Designing a minibinder against SecA from Microlunatus

The binder covers a largely helical surface where exposed aromatic and aliphatic side chains lie beside a row of acidic ones, with loops at the edges. The target is annotated as preprotein translocase subunit SecA from Microlunatus, and the sequence may be a single domain of it. All structures here are models, and the effects on binding are estimates drawn from them that no experiment has tested.

Target sequence: MGFLSRLFGRGHADDESDSADVVIQLDQELRKQQLLRLEQALDQLTTEMRECDSLDNPGWRIRVNEYARLAGEAMLVRRSEVTWDAVLDLVFEVRPLFNSDPPPGKEHLLPLQEAVLAAAEELRVLGPSERP

Starting binder sequence: SEEIRRIFEEFREYVERNDDDFARRVYEYLRRVAEEGSIAEFRYVLRALQRILRRRRARGDRRGEAIRIVEEFIERFLEALRREERQ

Structure prediction before any mutation:
């Protein structure tokens, strides 16, 4: 291994100019439509969750409140200029209701869960015009 | 890129060992971006996540330990990318 100085120019220095963030402009109309779909899917899921089990069950209540909060956050992000940071911050909180098979009596929630996850997935992907 | 692969392996091991749902979701997303996107897109996503997680930690998020460890993985990815660009 050579220790030869590879400095072929004395003005060659490490420049920290790459610390500036590239600002991606999102397709606002598309992103607002995607956020509305996520909001609506979350609303549908929470509606059915409230009807199929008791909110006196604290574990269930936590999950209902979690999805309801995310629906509100999706609405708030949609009603302003949509930024990539806001989208990612939101969608990383979207997680499955069931990690495996649902309990008996809750199988009808699977399609609603899938709609939520699909809407979140659309939001995680940068479109061709949005890619750096 | 071998350094990036090694970081991913360590991240996966952390996720499996701790069964941490948040870390798993970040790991899976970053892996997909690395497999399907460009290096520029991967770096862009890493910087966005770094900003998000710093704000969450400052806010006192309940998952403070997981957030801090995921932040460390993100920093390692960013440093590895900087080293590859210098070469």
């Amino acid at each position: 291994m050579g220790f030869l100085s590879r400095l072929f120019g004395r003005g060659h220095a490490d420049d920290e100019s790459d610390s500036a963030d590239v600002v991606i402009q999102l397709d606002q109309e598309l992103r607002k439509q995607q956020l509305l779909r996520l909001e609506q899917a979350l609303d549908q899921l929470t509606t059915e969750m409230r009807e199929c089990d008791s909110l006196d069950n604290p574990g269930w209540r936590i999950r209902v409140n979690e999805y309801a909060r995310l629906a509100g956050e999706a609405m708030l992000v949609r009603r302003s200029e949509v930024t990539w940071d806001a989208v990612l911050d939101l969608v990383f909180e979207v997680r499955p209701l069931f990690n495996s098979d649902p309990p008996p009596g809750k199988e009808h929630l699977l399609p609603l869960q899938e709609a939520v996850l699909a809407a979140a997935e659309e939001l995680r992907v940068l479109g061709p015009s949005e890619r750096p | 890129s071998e350094e990036i692969r090694r970081i991913f392996e360590e991240f996966r091991e952390y996720v499996e060992r701790n069964d941490d749902d948040f870390a798993r979701r970040v790991y899976e997303y970053l892996r997909r971006v690395a497999e399907e996107g460009s290096i520029a897109e991967f770096r862009y996503v890493l910087r966005a996540l770094q900003r998000i997680l710093r704000r969450r930690r400052a806010r006192g998020d309940r998952r403070g330990e997981a957030i801090r460890i995921v932040e460390e993985f993100i920093e390692r990815f960013l440093e590895a990318l900087r080293r590859e660009e210098r070469q």

The 87-residue binder initially docks through its second and third helices. Helix 2 lies against the target's Leu88, Phe92 and Arg124, while helix 3 runs from the target's Pro132 past Trp84 to the acidic Asp85, Asp89 and Glu93. Mutations always refer to the binder. Each variant is made from the running best, at first the starting design, and compared with it.

1. R43K+Y44V+E84V is predicted to bind better. In helix 3, the binder's Tyr44 lies against the target's Ile24, Trp84, Leu126 and Pro132. The smaller Val44 keeps Ile24 and Pro132 and reaches Val22 as the binder shifts. Binder positions 43 and 84 make no lasting contact before or after. A compact hydrophobic side chain may let the helix settle better, though the mutations are not tested separately. All three are carried forward.

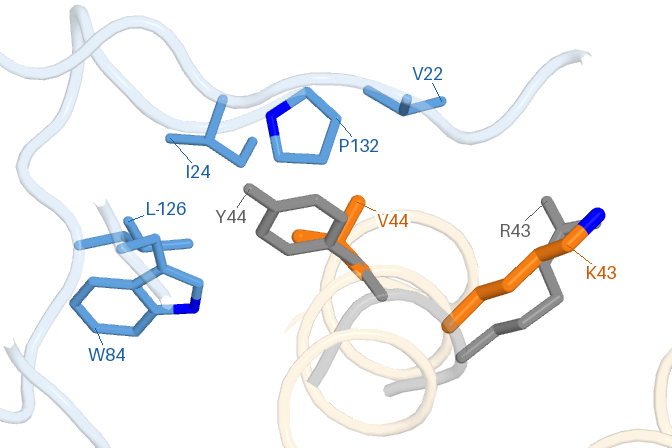
Y44V and R43K near the target's Val22, Ile24, Trp84, Leu126 and Pro132, with old side chains in gray, new ones in orange and target residues in blue. Here and below, any dashes link polar atoms that lie close in one sampled model; the text follows the consensus of the predictions, so the two can differ.

2. E41F+A48Y+R63N is expected to be a much weaker binder. The binder's Phe41 still touches the target's Leu126 and Pro132 but cannot form Glu41's salt bridge to Arg131. Binder Asn63 likewise gives up Arg63's loop salt bridge to the target's Glu93. Tyr48 presses on the target's Ile24, Trp84 and Asp85 where alanine only grazed the surface, and the binder moves. Lost charge pairing and crowding could both contribute.

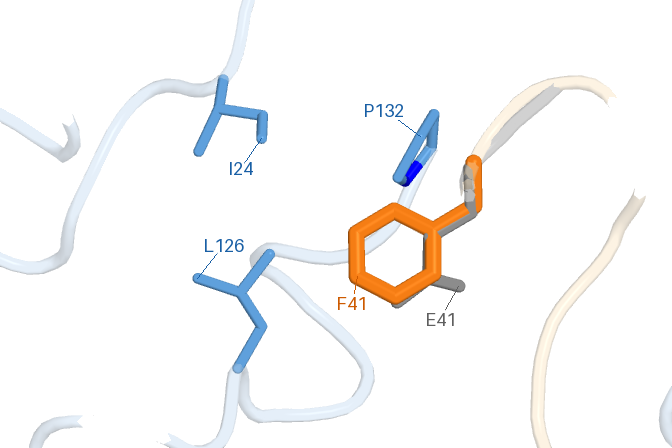
E41F beside the target's Ile24, Leu126 and Pro132, with the old binder laid onto the new pose.

3. D21H+I52L+R86S is predicted to diminish binding sharply. The binder's Ile52 rests on the target's Asp85, Leu88 and Asp89, and Leu52 loses Asp85 in a shifted pose. Binder position 21, in helix 2, only brushes the target with either side chain, and position 86 stays clear. These small contact changes do not explain so large an effect.

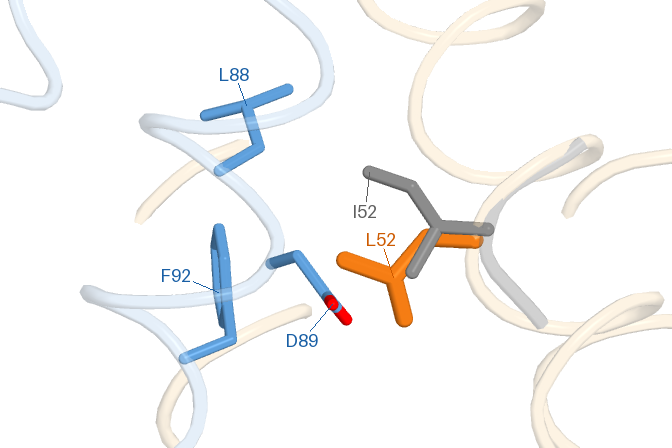
I52L near the target's Leu88, Asp89 and Phe92, with the old binder superimposed on the new pose.

4. With R47I+R51E+R56N, the design is predicted to bind far worse. The model cannot place it reliably, so its contacts are unknown. All three binder arginines, on helix 3, pair with target carboxylates: Arg47 with Asp21, Arg51 with Asp21 and Asp85, and Arg56 with Asp89 and Glu93. Removing them together and adding a glutamate probably spoils the charge match with this acidic stretch.

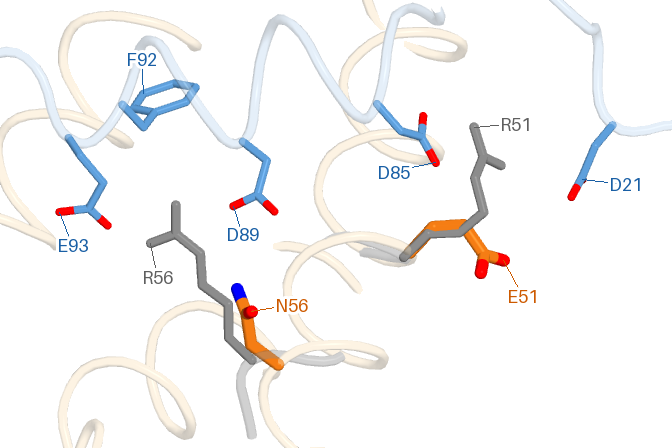
R56N and R51E near the target's Asp21, Asp85, Asp89 and Glu93, with the variant laid onto the earlier design's pose.

5. F22Y+V26I+R56K is expected to be a stronger binder. In helix 2, the binder's Tyr22 and Ile26 sit against the target's Phe92, as their predecessors do. Binder Lys56 preserves the salt bridges to the target's Asp89 and Glu93, though not arginine's hydrogen bond to the Asp89 backbone or its packing on Glu93. Slightly larger side chains may fit Phe92 more snugly, but no new contact accounts for the gain. This variant becomes the running best.

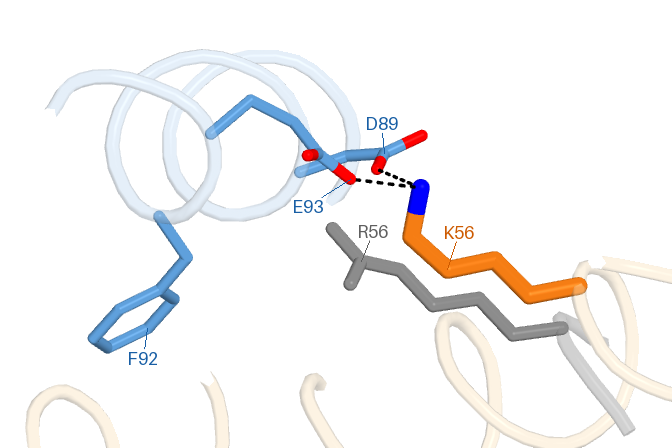
R56K with the target's Asp89, Phe92 and Glu93.

6. R51I+K56R+R82E leaves predicted binding about the same. The binder's Ile51 replaces a salt bridge to the target's Asp85 with simple packing, while Arg56 keeps the bridges to Asp89 and Glu93. Binder position 82 remains off the interface. The pose shifts, bringing the binder's Ala34 onto the target's Phe3 and Ala48 onto Asp85. The salt bridge at position 51 thus seems dispensable in this combination, and the running best is unchanged.

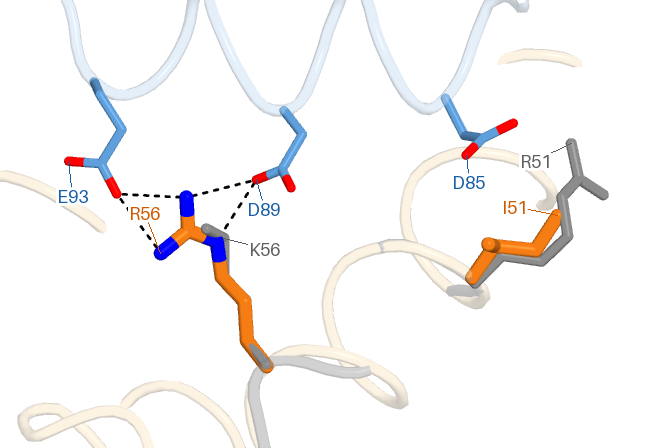
K56R and R51I beside the target's Asp85, Asp89 and Glu93, with the old binder laid onto the new pose.

7. Y29H+V45N+R86Q is predicted to boost binding. In helix 2, the binder's His29 lets go of the target's Leu88 but keeps tyrosine's packing on Phe92 and Arg124, and it also hydrogen-bonds to Arg124. In helix 3, Asn45 hydrogen-bonds to the target's Trp84, which valine scarcely reaches. Binder Gln86 makes no lasting contact. As the pose adjusts, the binder's Arg25, Arg32 and Ala34 settle on the target's Phe92, Arg124 and Phe3, respectively, while Arg25 leaves Arg95 and Val44 leaves Pro132. Well-placed polar groups plausibly help, and all three mutations are kept.

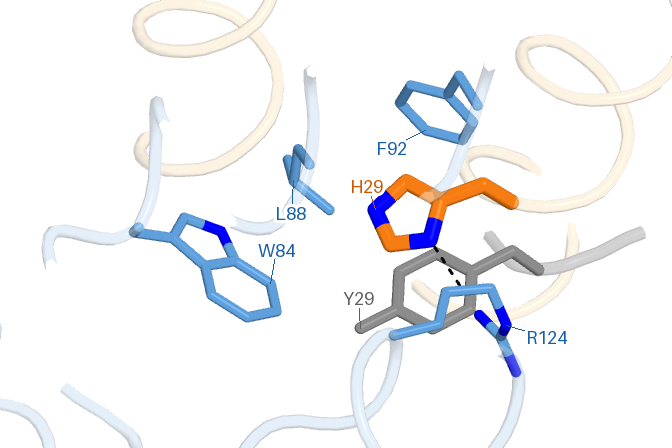
Y29H among the target's Trp84, Leu88, Phe92 and Arg124.

8. H29A+A48N+R51F is predicted to bind much worse, and no dependable pose emerges. Alanine at binder position 29 lacks the ring that lies on the target's Phe92 and bonds to Arg124. Asn48 adds bulk next to the target's Trp84, Asp85 and Leu88, and Phe51 cannot pair with Asp85. Since variant 6 tolerates losing that pair, the missing ring or the added bulk is the likelier cause.

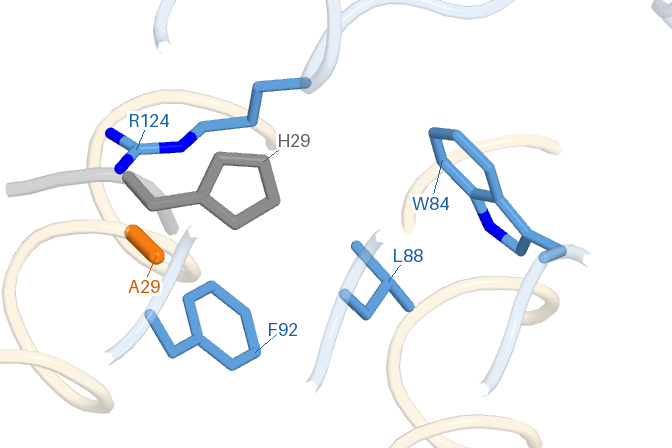
H29A with the target's Trp84, Leu88, Phe92 and Arg124.

9. I26T+F42W+E85A is expected to be a weaker binder. The binder's Thr26 still meets the target's Phe92, but with less nonpolar surface than isoleucine. Binder position 42 moves from the target's Phe3 to Phe8, and position 85 loses a faint contact with Asp18. In the shifted pose, the binder's Arg25 stops packing on Phe92 and His29 loses its hydrogen bond to Arg124. A disturbed helix 2 may outweigh the gains, which include a salt bridge from the binder's Asp21 to the target's Arg95.

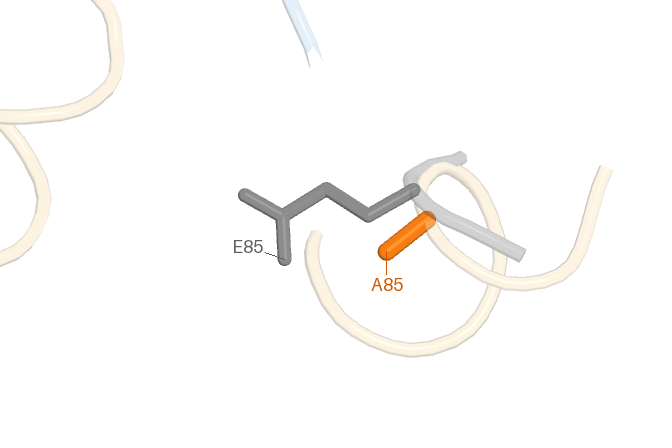
E85A, with the old binder laid onto the new pose and no target residue close enough to be drawn.

10. For R32T+I39L+Q86H, predicted binding hardly changes. The binder's Thr32 gives up arginine's salt bridge to the target's Glu121, but also removes a positive charge near Arg124, so the effects may cancel. Binder position 39 switches from the target's Phe3 to Phe8, and position 86 stays clear. Backbone hydrogen bonds to the target's Gly2 and Phe3 give way to one with Phe8, suggesting an adaptable N-terminal segment. The mutations are not retained.

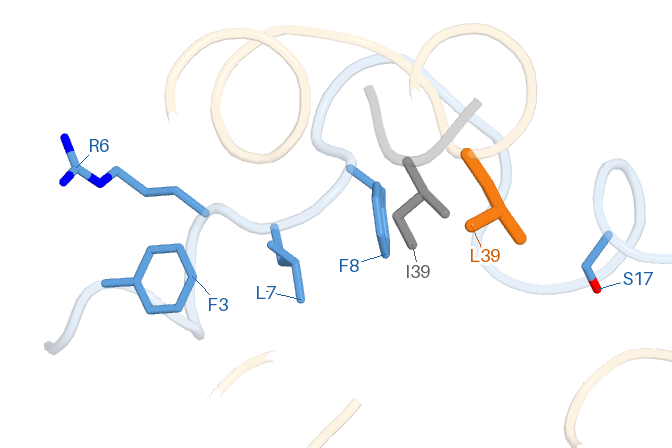
I39L near the target's Phe3, Arg6, Leu7 and Phe8.

11. E41R+L49E+R51N is predicted to diminish binding greatly, and the model finds no convincing placement. The binder's Arg41 puts a positive charge where glutamate pairs with the target's Arg131. Glu49 puts a carboxylate where leucine rests on the target's Phe92, and Asn51 cannot form the salt bridge to Asp85. Charge repulsion and a charge buried against an aromatic ring are both plausible causes.

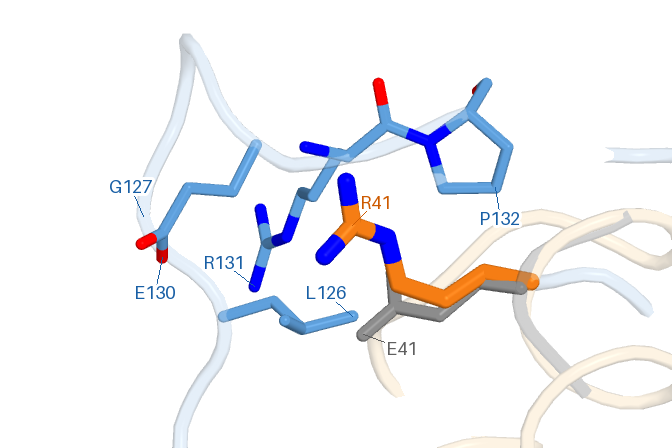
E41R near the target's Leu126, Glu130, Arg131 and Pro132, with the variant laid onto the earlier design's pose.

12. S38E+I52L+E85M is expected to bind about as well as the running best. This time the binder's Leu52 retains the target's Asp85, Leu88 and Asp89, so leucine here is not inherently harmful, despite variant 3. Binder Glu38, in a loop, loses serine's slight touch on the target's Phe3 and Pro132, and Met85 only grazes Asp18. Extra packing by the binder's Val44 and Ala48 brings no predicted benefit, and the variant is set aside.

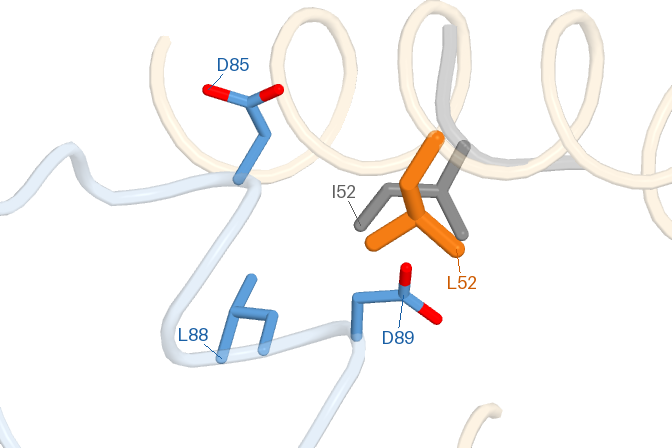
I52L against the target's Asp85, Leu88 and Asp89.

13. I39L+K43R+L49V has little effect on predicted binding. The binder's Val49 keeps leucine's contact with the target's Phe92, consistent with this site accepting different aliphatic side chains. Binder Leu39 leaves the target's Phe3, and Arg43 loses lysine's marginal contacts with Asp18, Ser19 and Ala20. Elsewhere, the binder's Tyr22 reaches the target's Glu93 and His29 reaches Leu88. The running best stands.

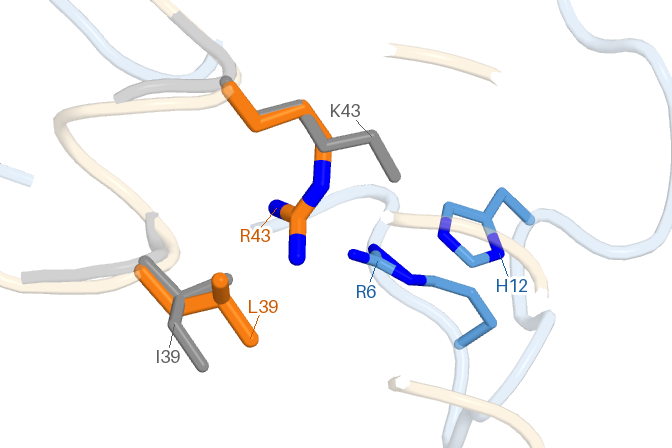
I39L and K43R near the target's Arg6 and His12, with the old binder superimposed on the new pose.

14. K43R+V44Y+N45V, which restores three starting residues, is predicted to bind worse. The binder's Tyr44 lies on the target's Trp84 and Leu126 instead of Val22 and Ile24, and Val45 cannot hydrogen-bond to Trp84. The pose shifts, and the binder's His29 loses its hydrogen bond to the target's Arg124. Arg43 makes no lasting contact and is tolerated in variant 13, which points toward positions 44 and 45 without separating them.

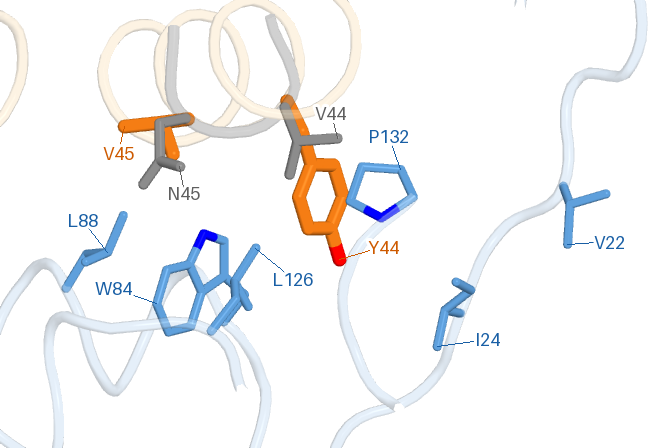
V44Y and N45V among the target's Val22, Ile24, Trp84, Leu88, Leu126 and Pro132.

15. With A34W+S38A+Q86M, binding is predicted to stay much the same. The binder's Ala34, late in helix 2, touches the target's Phe3 and bonds to its backbone, whereas none of the new residues holds a contact. Neighboring backbone bonds to the target's Gly2 and Phe3 also disappear, while binder Val44 regains Pro132. The target's N-terminus appears to contribute little, and these mutations are not adopted.

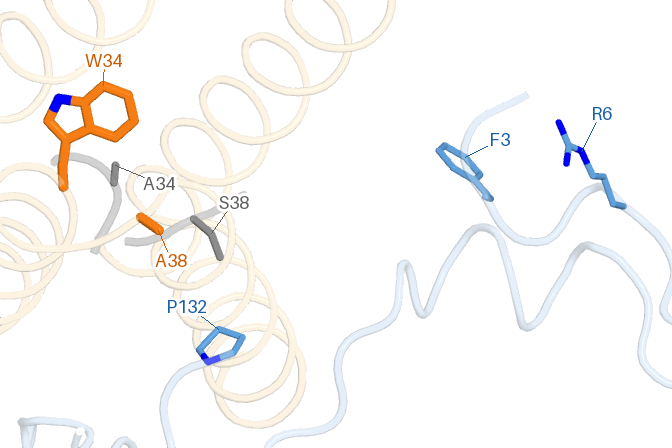
A34W and S38A near the target's Phe3, Arg6 and Pro132.

16. E36R+F42D+E85L is expected to be neither a stronger nor a weaker binder. Position 36 of the binder turns from the target's Met1 and Gly2 to hydrogen-bond with the Leu126 backbone and lie against Arg131, where like charges may offset the gain. Binder Asp42 gives up phenylalanine's contact with the target's Phe3, and Leu85 is clear of the interface. Releasing the target's N-terminus again seems to cost little, and the running best remains.

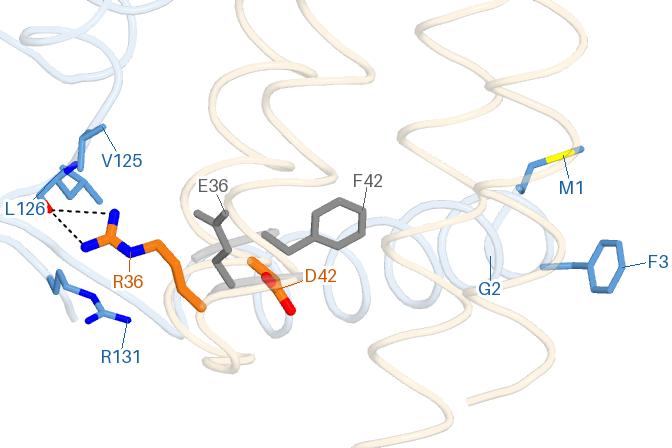
E36R and F42D near the target's Met1, Gly2, Phe3, Leu126 and Arg131.

The best design overall is variant 7, carrying F22Y+V26I+Y29H+R43K+Y44V+V45N+R56K+E84V+R86Q. It is predicted to bind far better than the starting design, and its interface is modeled with confidence.

Final binder sequence: SEEIRRIFEEFREYVERNDDDYARRIYEHLRRVAEEGSIAEFKVNLRALQRILRRKRARGDRRGEAIRIVEEFIERFLEALRRVEQQ

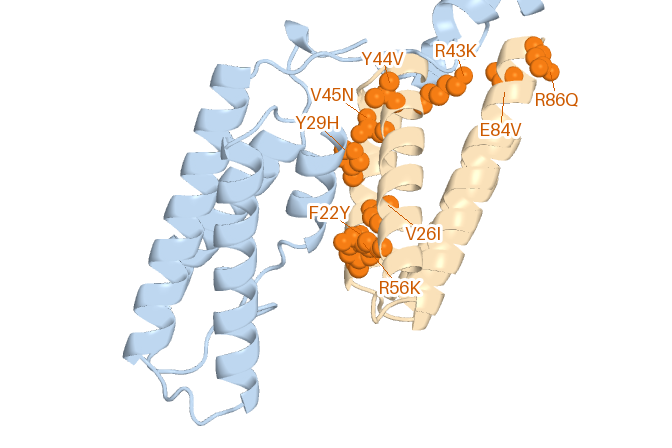
The whole final complex, with the target in pale blue, the binder in pale orange and side chains that differ from the start as orange spheres.

The predictions favor a binder that surrounds the target's Phe92 with nonpolar surface: an aromatic ring at binder position 22 and aliphatic side chains at 26 and 49. They also favor His29 reaching both Phe92 and Arg124, a compact Val44 against Val22 and Ile24, Asn45 bonding to Trp84, and isoleucine or leucine at 52 over Leu88. Charges should complement the target, with glutamate at binder position 41 facing Arg131, lysine or arginine at 56 facing Asp89 and Glu93, and arginine at 63 facing Glu93. The salt bridges from binder positions 32 and 51, and the contacts with the target's N-terminus, appear more negotiable.

The predictions argue against stripping positive charge from helix 3 wholesale, removing the acid at 41 or the ring at 29, placing polar or charged groups at 26 or 49, and adding bulk at 44 or 48. Because every variant combines mutations, each of these preferences is an inference from grouped changes.